Q: The target is a bacterial HTH hxlR-type domain-containing protein, with this sequence: MGNEQVCVPECGVARFLMLLDGPWATLIVRELLHGPHRFNELVEALPGISAHTLTHRLKRFEAHGLVTRTAYAEIPPRVVYELTPVGLQLRDVLEAMNAWADAVPAPAYEAAMSETGPVQRLAANYARAARLDR

The starting design is an 84-residue minibinder: QPPLTESRKERIRRYIRSDMAFLFALLQMAAGGGFSPRTVALIRRNFNELAAHDEWLDQQPAVPDDPDDAAARRRRRRRRRRRR

Backbone model:
């Protein structure tokens, strides 16, 4: 039983990371886990997000079946975004990620997030570049 | 646009840091092999973007929460659940 089970990273982990990439994707999901939102309610909930970025993310989520956009027949029309049943399953996924991250031994986490660590040095460089993205 | 409250700022930063910790743990596991270079690059990119956003958010001014508003929001949520 030489039982190295190789999980091909491009299957599950890569797909997850492509769907929930960047600083906004999981935050948008976390807001929608609280219920349906209009576009401007999401902009208000997510400091610093541009309308262009939010539009692009919501279109991606819709294309991948995580979010639906519903226009109710009102005057003016009420348009809301909400998670699909598949999208709602991300509640348990994100909670498991948080729980696992809390269980990581503090020295390993503290070393990574230390002010002298390679991660914090790279973050400072990206903070300067991120100002240019708006 | 409503002002950024202290509790909203801290909640968002907590989510970002939790996601960063998860991605960092994946990078440590990747050092042992089993991830393609493309997947490692995705993990690094996501981590770095989150780190940049966390630093930007840290620099944003925030106003104190209104204790009465927080309590009122909790009471409204409880009443909505009861009516179900």
């Amino acid at each position: 039983m030489g039982n190295e089970q190789v999980c091909v990273p491009e299957c599950g982990v890569a797909r997850f990371l492509m769907l929930l990439d960047g600083p906004w994707a999981t935050l948008i999901v976390r807001e929608l886990l609280h219920g349906p939102h209009r576009f401007n309610e999401l902009v208000e909930a997510l400091p610093g997000i541009s309308a262009h970025t939010l539009t692009h993310r919501l279109k991606r989520f819709e294309a991948h079946g995580l979010v639906t956009r519903t226009a109710y027949a009102e005057i003016p029309p009420r348009v809301v975004y909400e998670l699909t049943p598949v999208g709602l399953q991300l509640r348990d996924v994100l909670e498991a990620m948080n729980a696992w991250a809390d269980a990581v031994p503090a020295p390993a986490y503290e070393a990574a997030m230390s002010e002298t660590g390679p991660v914090q040095r790279l973050a400072a460089n990206y903070a300067r570049a991120a100002r240019l993205d708006r | 646009q409503p002002p950024l409250t202290e509790s909203r700022k801290e909640r968002i930063r907590r989510y970002i840091r939790s996601d960063m910790a998860f991605l960092f743990a994946l990078l440590q596991m990747a050092a042992g092999g089993g991830f393609s270079p493309r997947t490692v690059a995705l993990i690094r990119r996501n981590f770095n973007e989150l780190a940049a956003h966390d630093e930007w958010l840290d620099q944003q001014p925030a106003v104190p929460d209104d204790p009465d508003d927080a309590a009122a929001r909790r009471r409204r949520r409880r009443r909505r659940r009861r009516r179900r």

A: All structures and binding effects here are computed predictions, not measurements.

Q: In the binder's first helix, Y15 rests against target L27 and R30. Does Y15→R sacrifice binding strength?

A: Yes, predicted strength drops. Arginine keeps both contacts and adds a salt bridge to target E31 and a hydrogen bond to H34. But the pose shifts, bringing binder E49 near the like-charged target D21. The new bonds apparently don't make up for that and the lost ring.

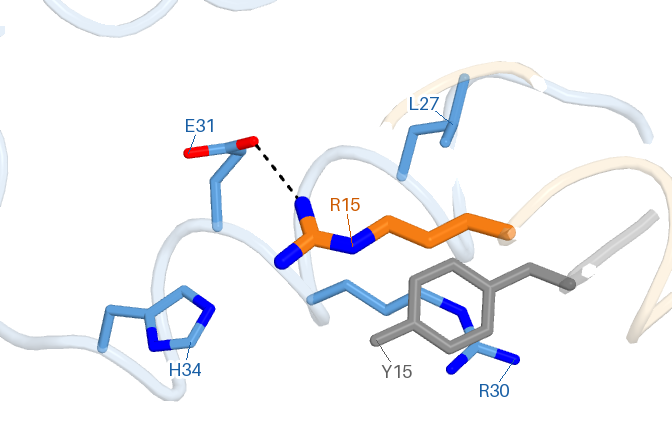
Y15→R near target L27, R30, E31 and H34, with the old side chain gray, the new one orange and target residues blue. Here and below, any dashes link polar atoms that lie close in one sampled model; the discussion ignores those that don't recur across predictions.

Q: Further along that helix, F24 lies against target A112 and V119. Could you tell me whether F24→L makes a weaker binder?

A: Not weaker, just about equivalent in the prediction, so F24 stays. The binder moves and leucine meets target L122 instead, perhaps trading one hydrophobic contact for another.

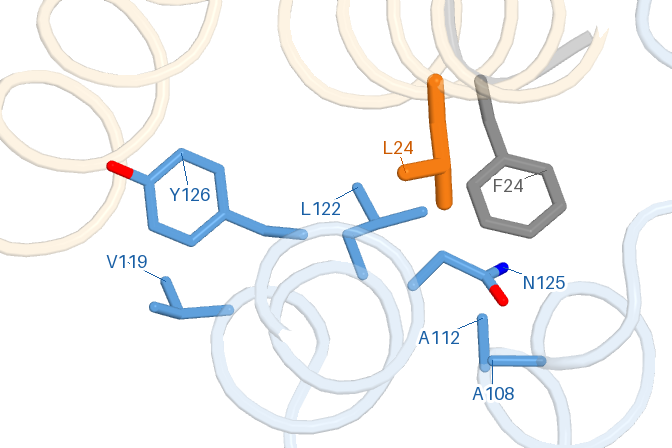
F24→L with target A112, V119 and L122.

Q: D19, also in the first helix, hydrogen-bonds to target T26 and forms a salt bridge with R30. Is D19→Q something I'd regret ordering?

A: Probably; predicted binding gets far worse, and no reliable pose emerges. Glutamine is longer and uncharged, so it likely cannot reproduce aspartate's paired interactions.

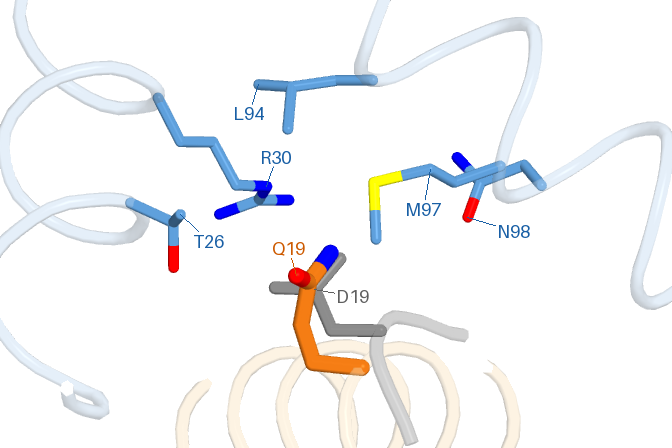
D19→Q with target T26 and R30.

Q: In the second helix, W56 covers target P47 and G48. Would swapping the best design so far for W56→S improve our hit?

A: No, it's a large predicted setback. Serine makes no lasting contact, the pose shifts, and binder R8 loses its hydrogen bond to the backbone of target E44. A broad ring probably suits this proline-glycine loop, which offers little for a small polar side chain to grip.

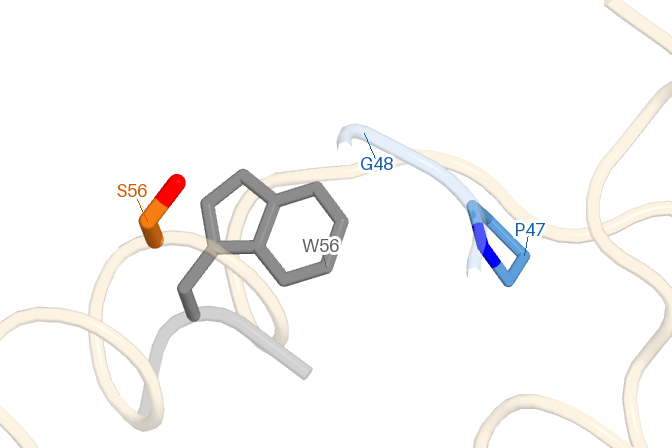
W56→S with target P47 and G48.

Q: Back to binder F24, beside target A112 and V119. Does F24→Y improve complementarity?

A: No, computed binding is essentially unchanged. Tyrosine keeps only the V119 contact. Taken with leucine, this suggests the site accepts various bulky side chains.

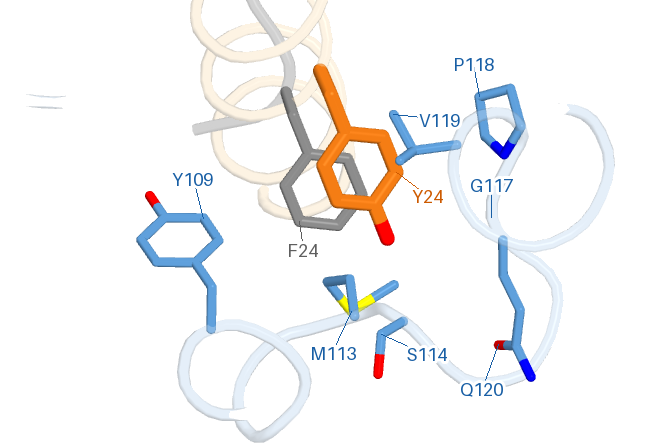
F24→Y with target Y109, M113 and V119.

Q: How would binding shift with Y15→S, at the binder position touching target L27 and R30?

A: It is predicted to weaken. Serine retains R30 but loses L27, and the pose moves. Arginine reached both and also fell short, so the flat ring itself may matter.

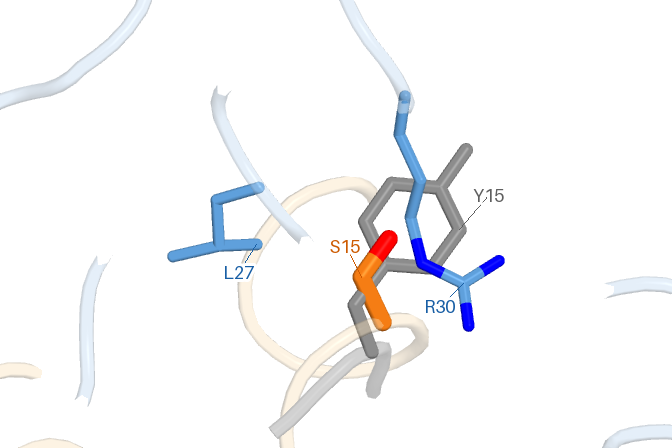
Y15→S with target L27 and R30.

Q: I12, in the first helix, nestles against target L27 and P47. Does I12→T sacrifice strength?

A: No, predicted strength is preserved, though with no gain I12 stays. Threonine only grazes those residues, but in the shifted pose binder H53 hydrogen-bonds to the backbone of target P47, which may compensate.

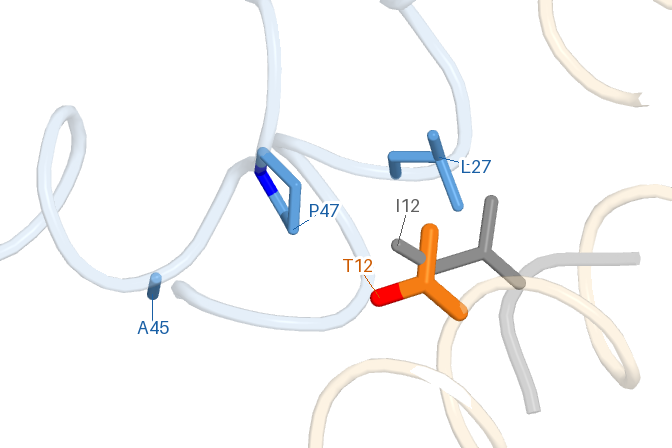
I12→T with target L27, A45 and P47.

Q: E55, in the second helix, just brushes target A124. I wonder whether E55→P makes a weaker binder.

A: Yes, a much weaker one by prediction. Proline has no stable contact and the pose changes. So slight a lost contact hardly explains this; more likely proline, lacking a backbone amide hydrogen, disturbs the helix carrying binder H53 and W56.

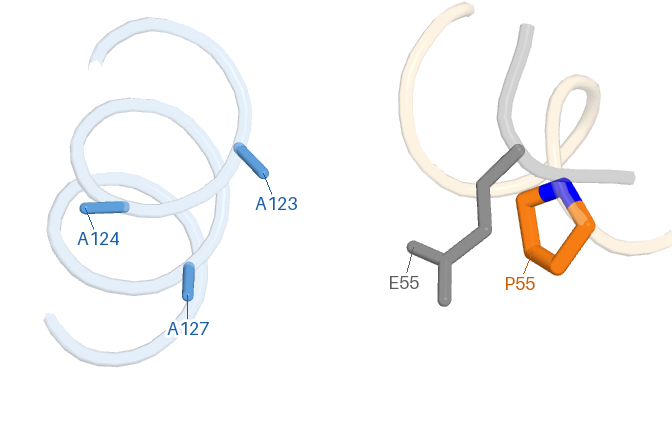
E55→P with target A123, A124 and A127.

Q: R17, in the binder's first helix, only skims target Y109. Would I regret ordering R17→G?

A: Not really; expected binding is about the same, and R17 stays. Glycine makes no persistent contact, and the shifted binder loses R8's bond to target E44. The arginine at 17 seems to contribute little.

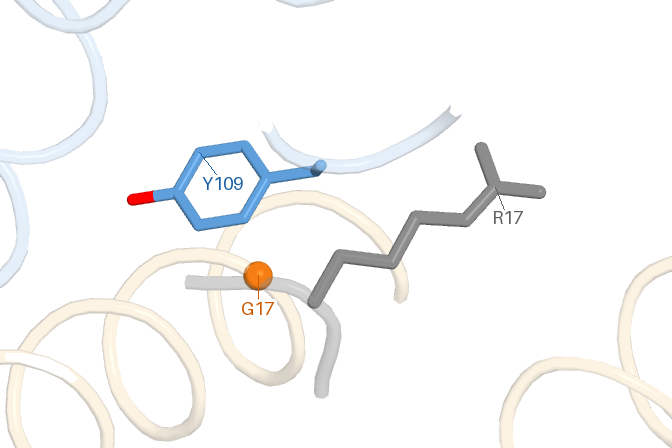
R17→G with target Y109.

Q: F22, in the first helix, sits against target M97 and W100. Would switching to F22→V improve our hit?

A: Yes, it's a predicted improvement, and V22 is carried forward. Valine keeps both contacts as the binder resettles, bringing its F24 onto target M113 and its L26 onto target V13. The smaller hydrophobic side chain may let neighbors fit more closely.

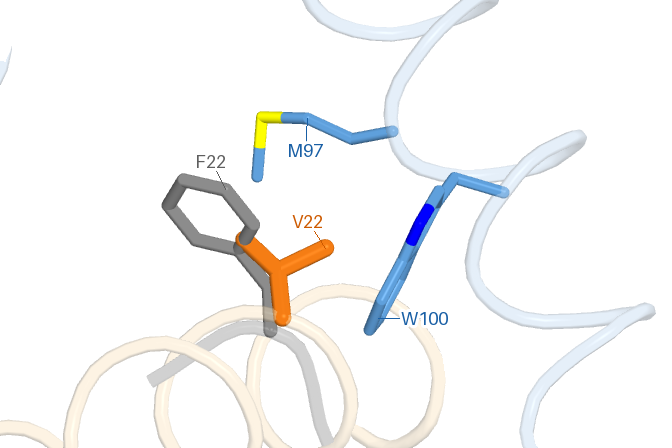
F22→V with target M97 and W100.

Q: L4, in the binder's opening loop, leans on target P47. Does L4→F improve complementarity?

A: No, modelled binding worsens. Phenylalanine still touches P47, but binder F24 loses target A112 and M113, and binder T39 loses its hydrogen bond to target E10. The local contact doesn't explain these distant losses.

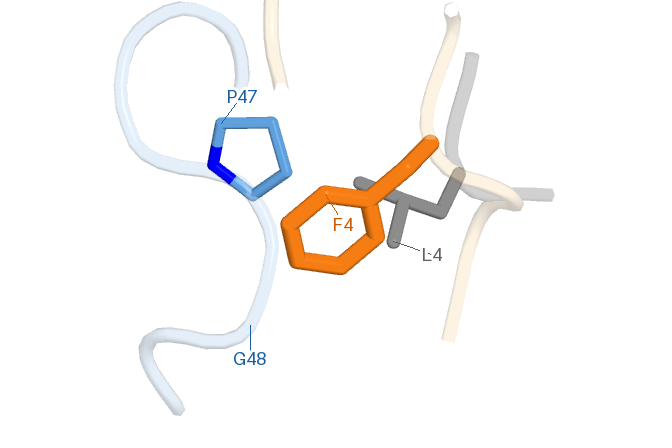
L4→F with target P47 and G48, the old binder overlaid on the new pose.

Q: Binder D19 pairs with target T26 and R30. How would binding shift with D19→M?

A: It is expected to weaken sharply, with no trustworthy pose. Methionine, like glutamine, is longer and neutral, which suggests this spot needs a short, negatively charged side chain.

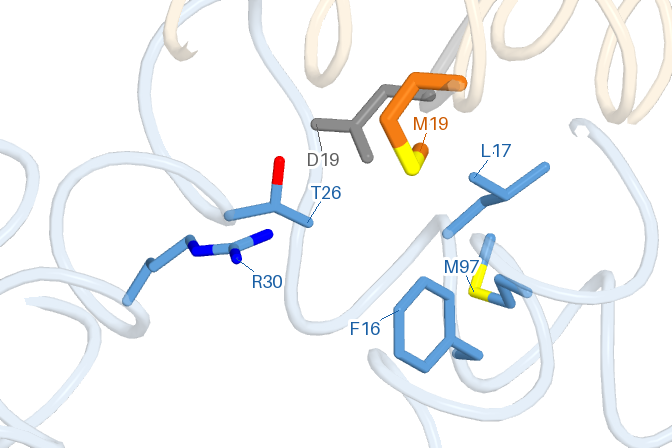
D19→M with target T26, R30 and M97.

Q: Next door, binder M20 now has only a glancing contact with target Y109. Does M20→I sacrifice strength?

A: No, computed strength holds about level, so M20 stays. Isoleucine grazes target Y109 and M113, while a shift takes binder F47 off M113. Position 20 looks peripheral in this pose.

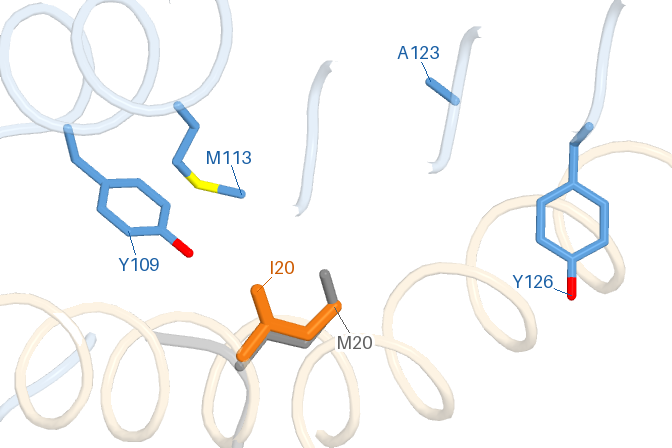
M20→I with target Y109 and M113.

Q: In the best design so far, binder R17 has no consistent target contact. Might R17→I make a weaker binder?

A: Yes, weaker in the prediction. Isoleucine engages target N125 and Y126, and binder M20 and F47 reach target L122. But binder L4, L26 and F47 lose target P47, V13 and M113, respectively. The new patch may draw the binder away from a better position.

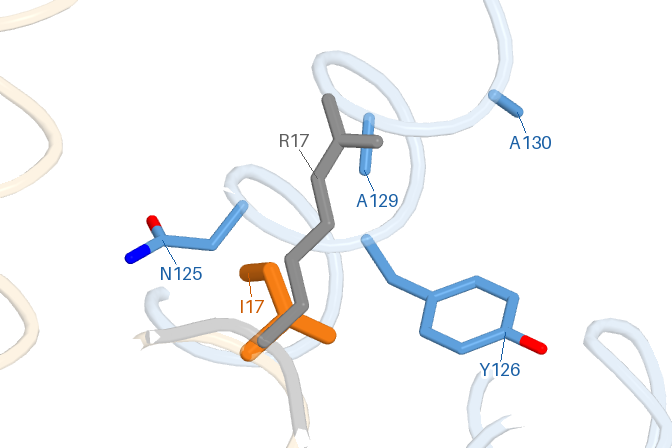
R17→I with target N125 and Y126.

Q: And would I regret ordering R17→Y at that same unengaged position?

A: Probably; predicted binding gets worse. Tyrosine lies against target L122 and Y126, the pose moves, and binder F35 and S36 lose interactions with target E10. Glycine was tolerated earlier, whereas both hydrophobic replacements seem to buy new contacts at the expense of existing ones.

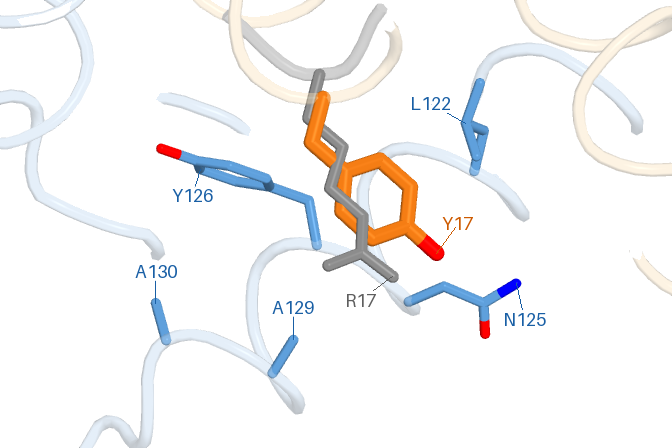
R17→Y with target L122, N125 and Y126.

Q: R14, in the first helix, also lacks a lasting target contact. Would adopting R14→F improve our hit?

A: No, a predicted setback. Phenylalanine settles against target N98, while binder S18 loses its hydrogen bond to that residue and binder F24 loses target Y109 and M113. The ring may displace a better-suited polar partner.

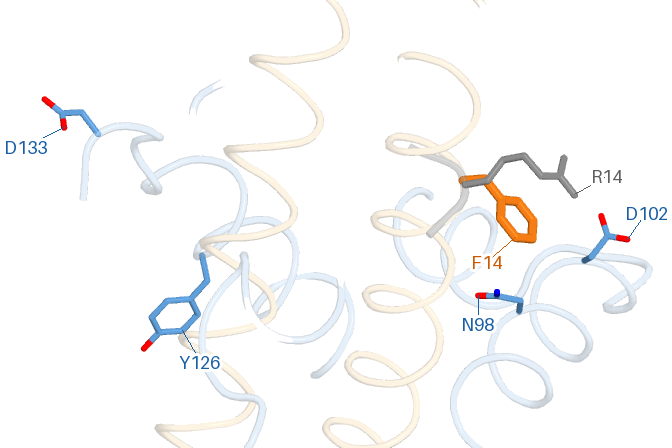
R14→F with target N98 and D102.

Q: L50, in the second helix, touches target P23. Does L50→Y improve complementarity?

A: Yes, predicted binding improves, and Y50 joins V22. Tyrosine covers target G22 and P23 and hydrogen-bonds to T26 and the G22 backbone. Binder I16 gains target P23 and L27, and binder L42 gains A14, though binder F24 and N46 each lose a packing contact. A hydroxyl-tipped ring likely suits a site combining nonpolar surface with hydrogen-bond partners.

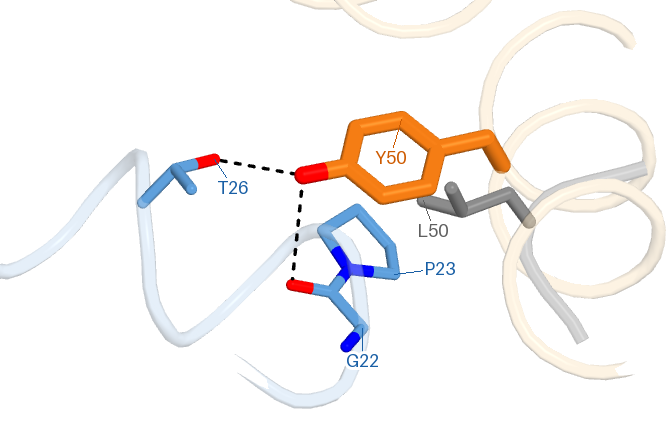
L50→Y with target G22, P23 and T26.

Q: Binder Y15 still rests on target L27 and R30. How would binding shift with Y15→F?

A: It is predicted to hardly shift, so Y15 stays. Phenylalanine keeps both contacts, and binder Q1 gains a hydrogen bond to the backbone of target V43. Given arginine and serine, the ring appears to matter more than the hydroxyl.

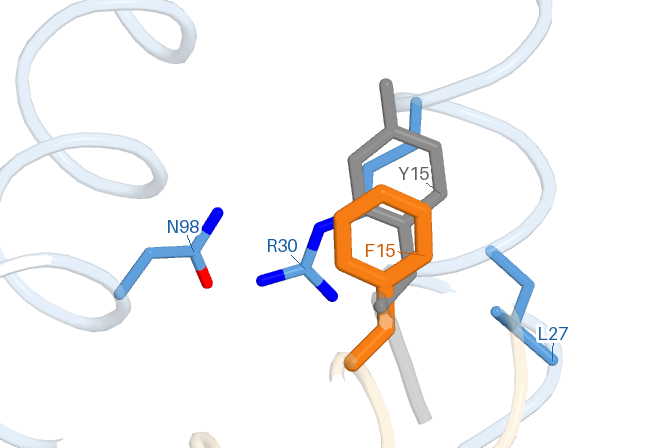
Y15→F with target L27, R30 and N98.

Q: Which design is best overall?

A: The one with F22→V + L50→Y. It is predicted to bind far better than the start, with a confidently modelled interface. Its sequence is: QPPLTESRKERIRRYIRSDMAVLFALLQMAAGGGFSPRTVALIRRNFNEYAAHDEWLDQQPAVPDDPDDAAARRRRRRRRRRRR

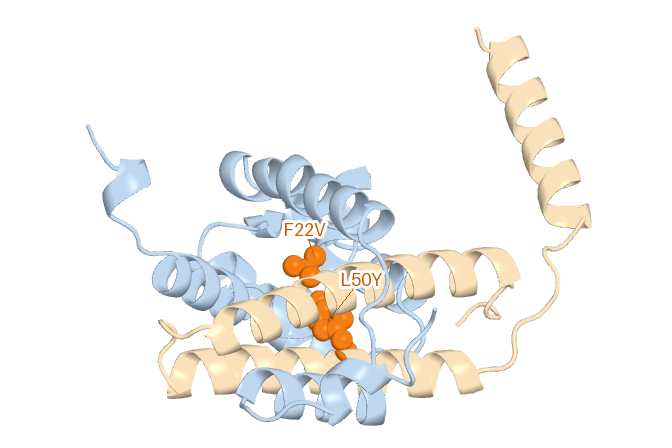
The final complex, with the target pale blue, the binder pale orange and the changed side chains as orange spheres.

Q: What does this target want from a binder?

A: The predictions favor aspartate at binder position 19 for target T26 and R30, an aromatic ring at 15 against target L27 and R30, and tryptophan at 56 over target P47 and G48. They prefer compact valine at 22 beside target M97 and W100, and tyrosine at 50, which both packs and hydrogen-bonds around target G22, P23 and T26. Binder positions 12, 20 and 24 tolerated the changes tried. Binder S36 and T39 bond to target E10, and R45 and N46 to target D21, though those positions went untested.

The predictions disfavor longer neutral residues at 19, serine at 15 or 56, arginine at 15, proline within the second helix, and the hydrophobic replacements tried at 4, 14 and 17. An added contact seems to help only when the rest of the interface doesn't pay too much for it.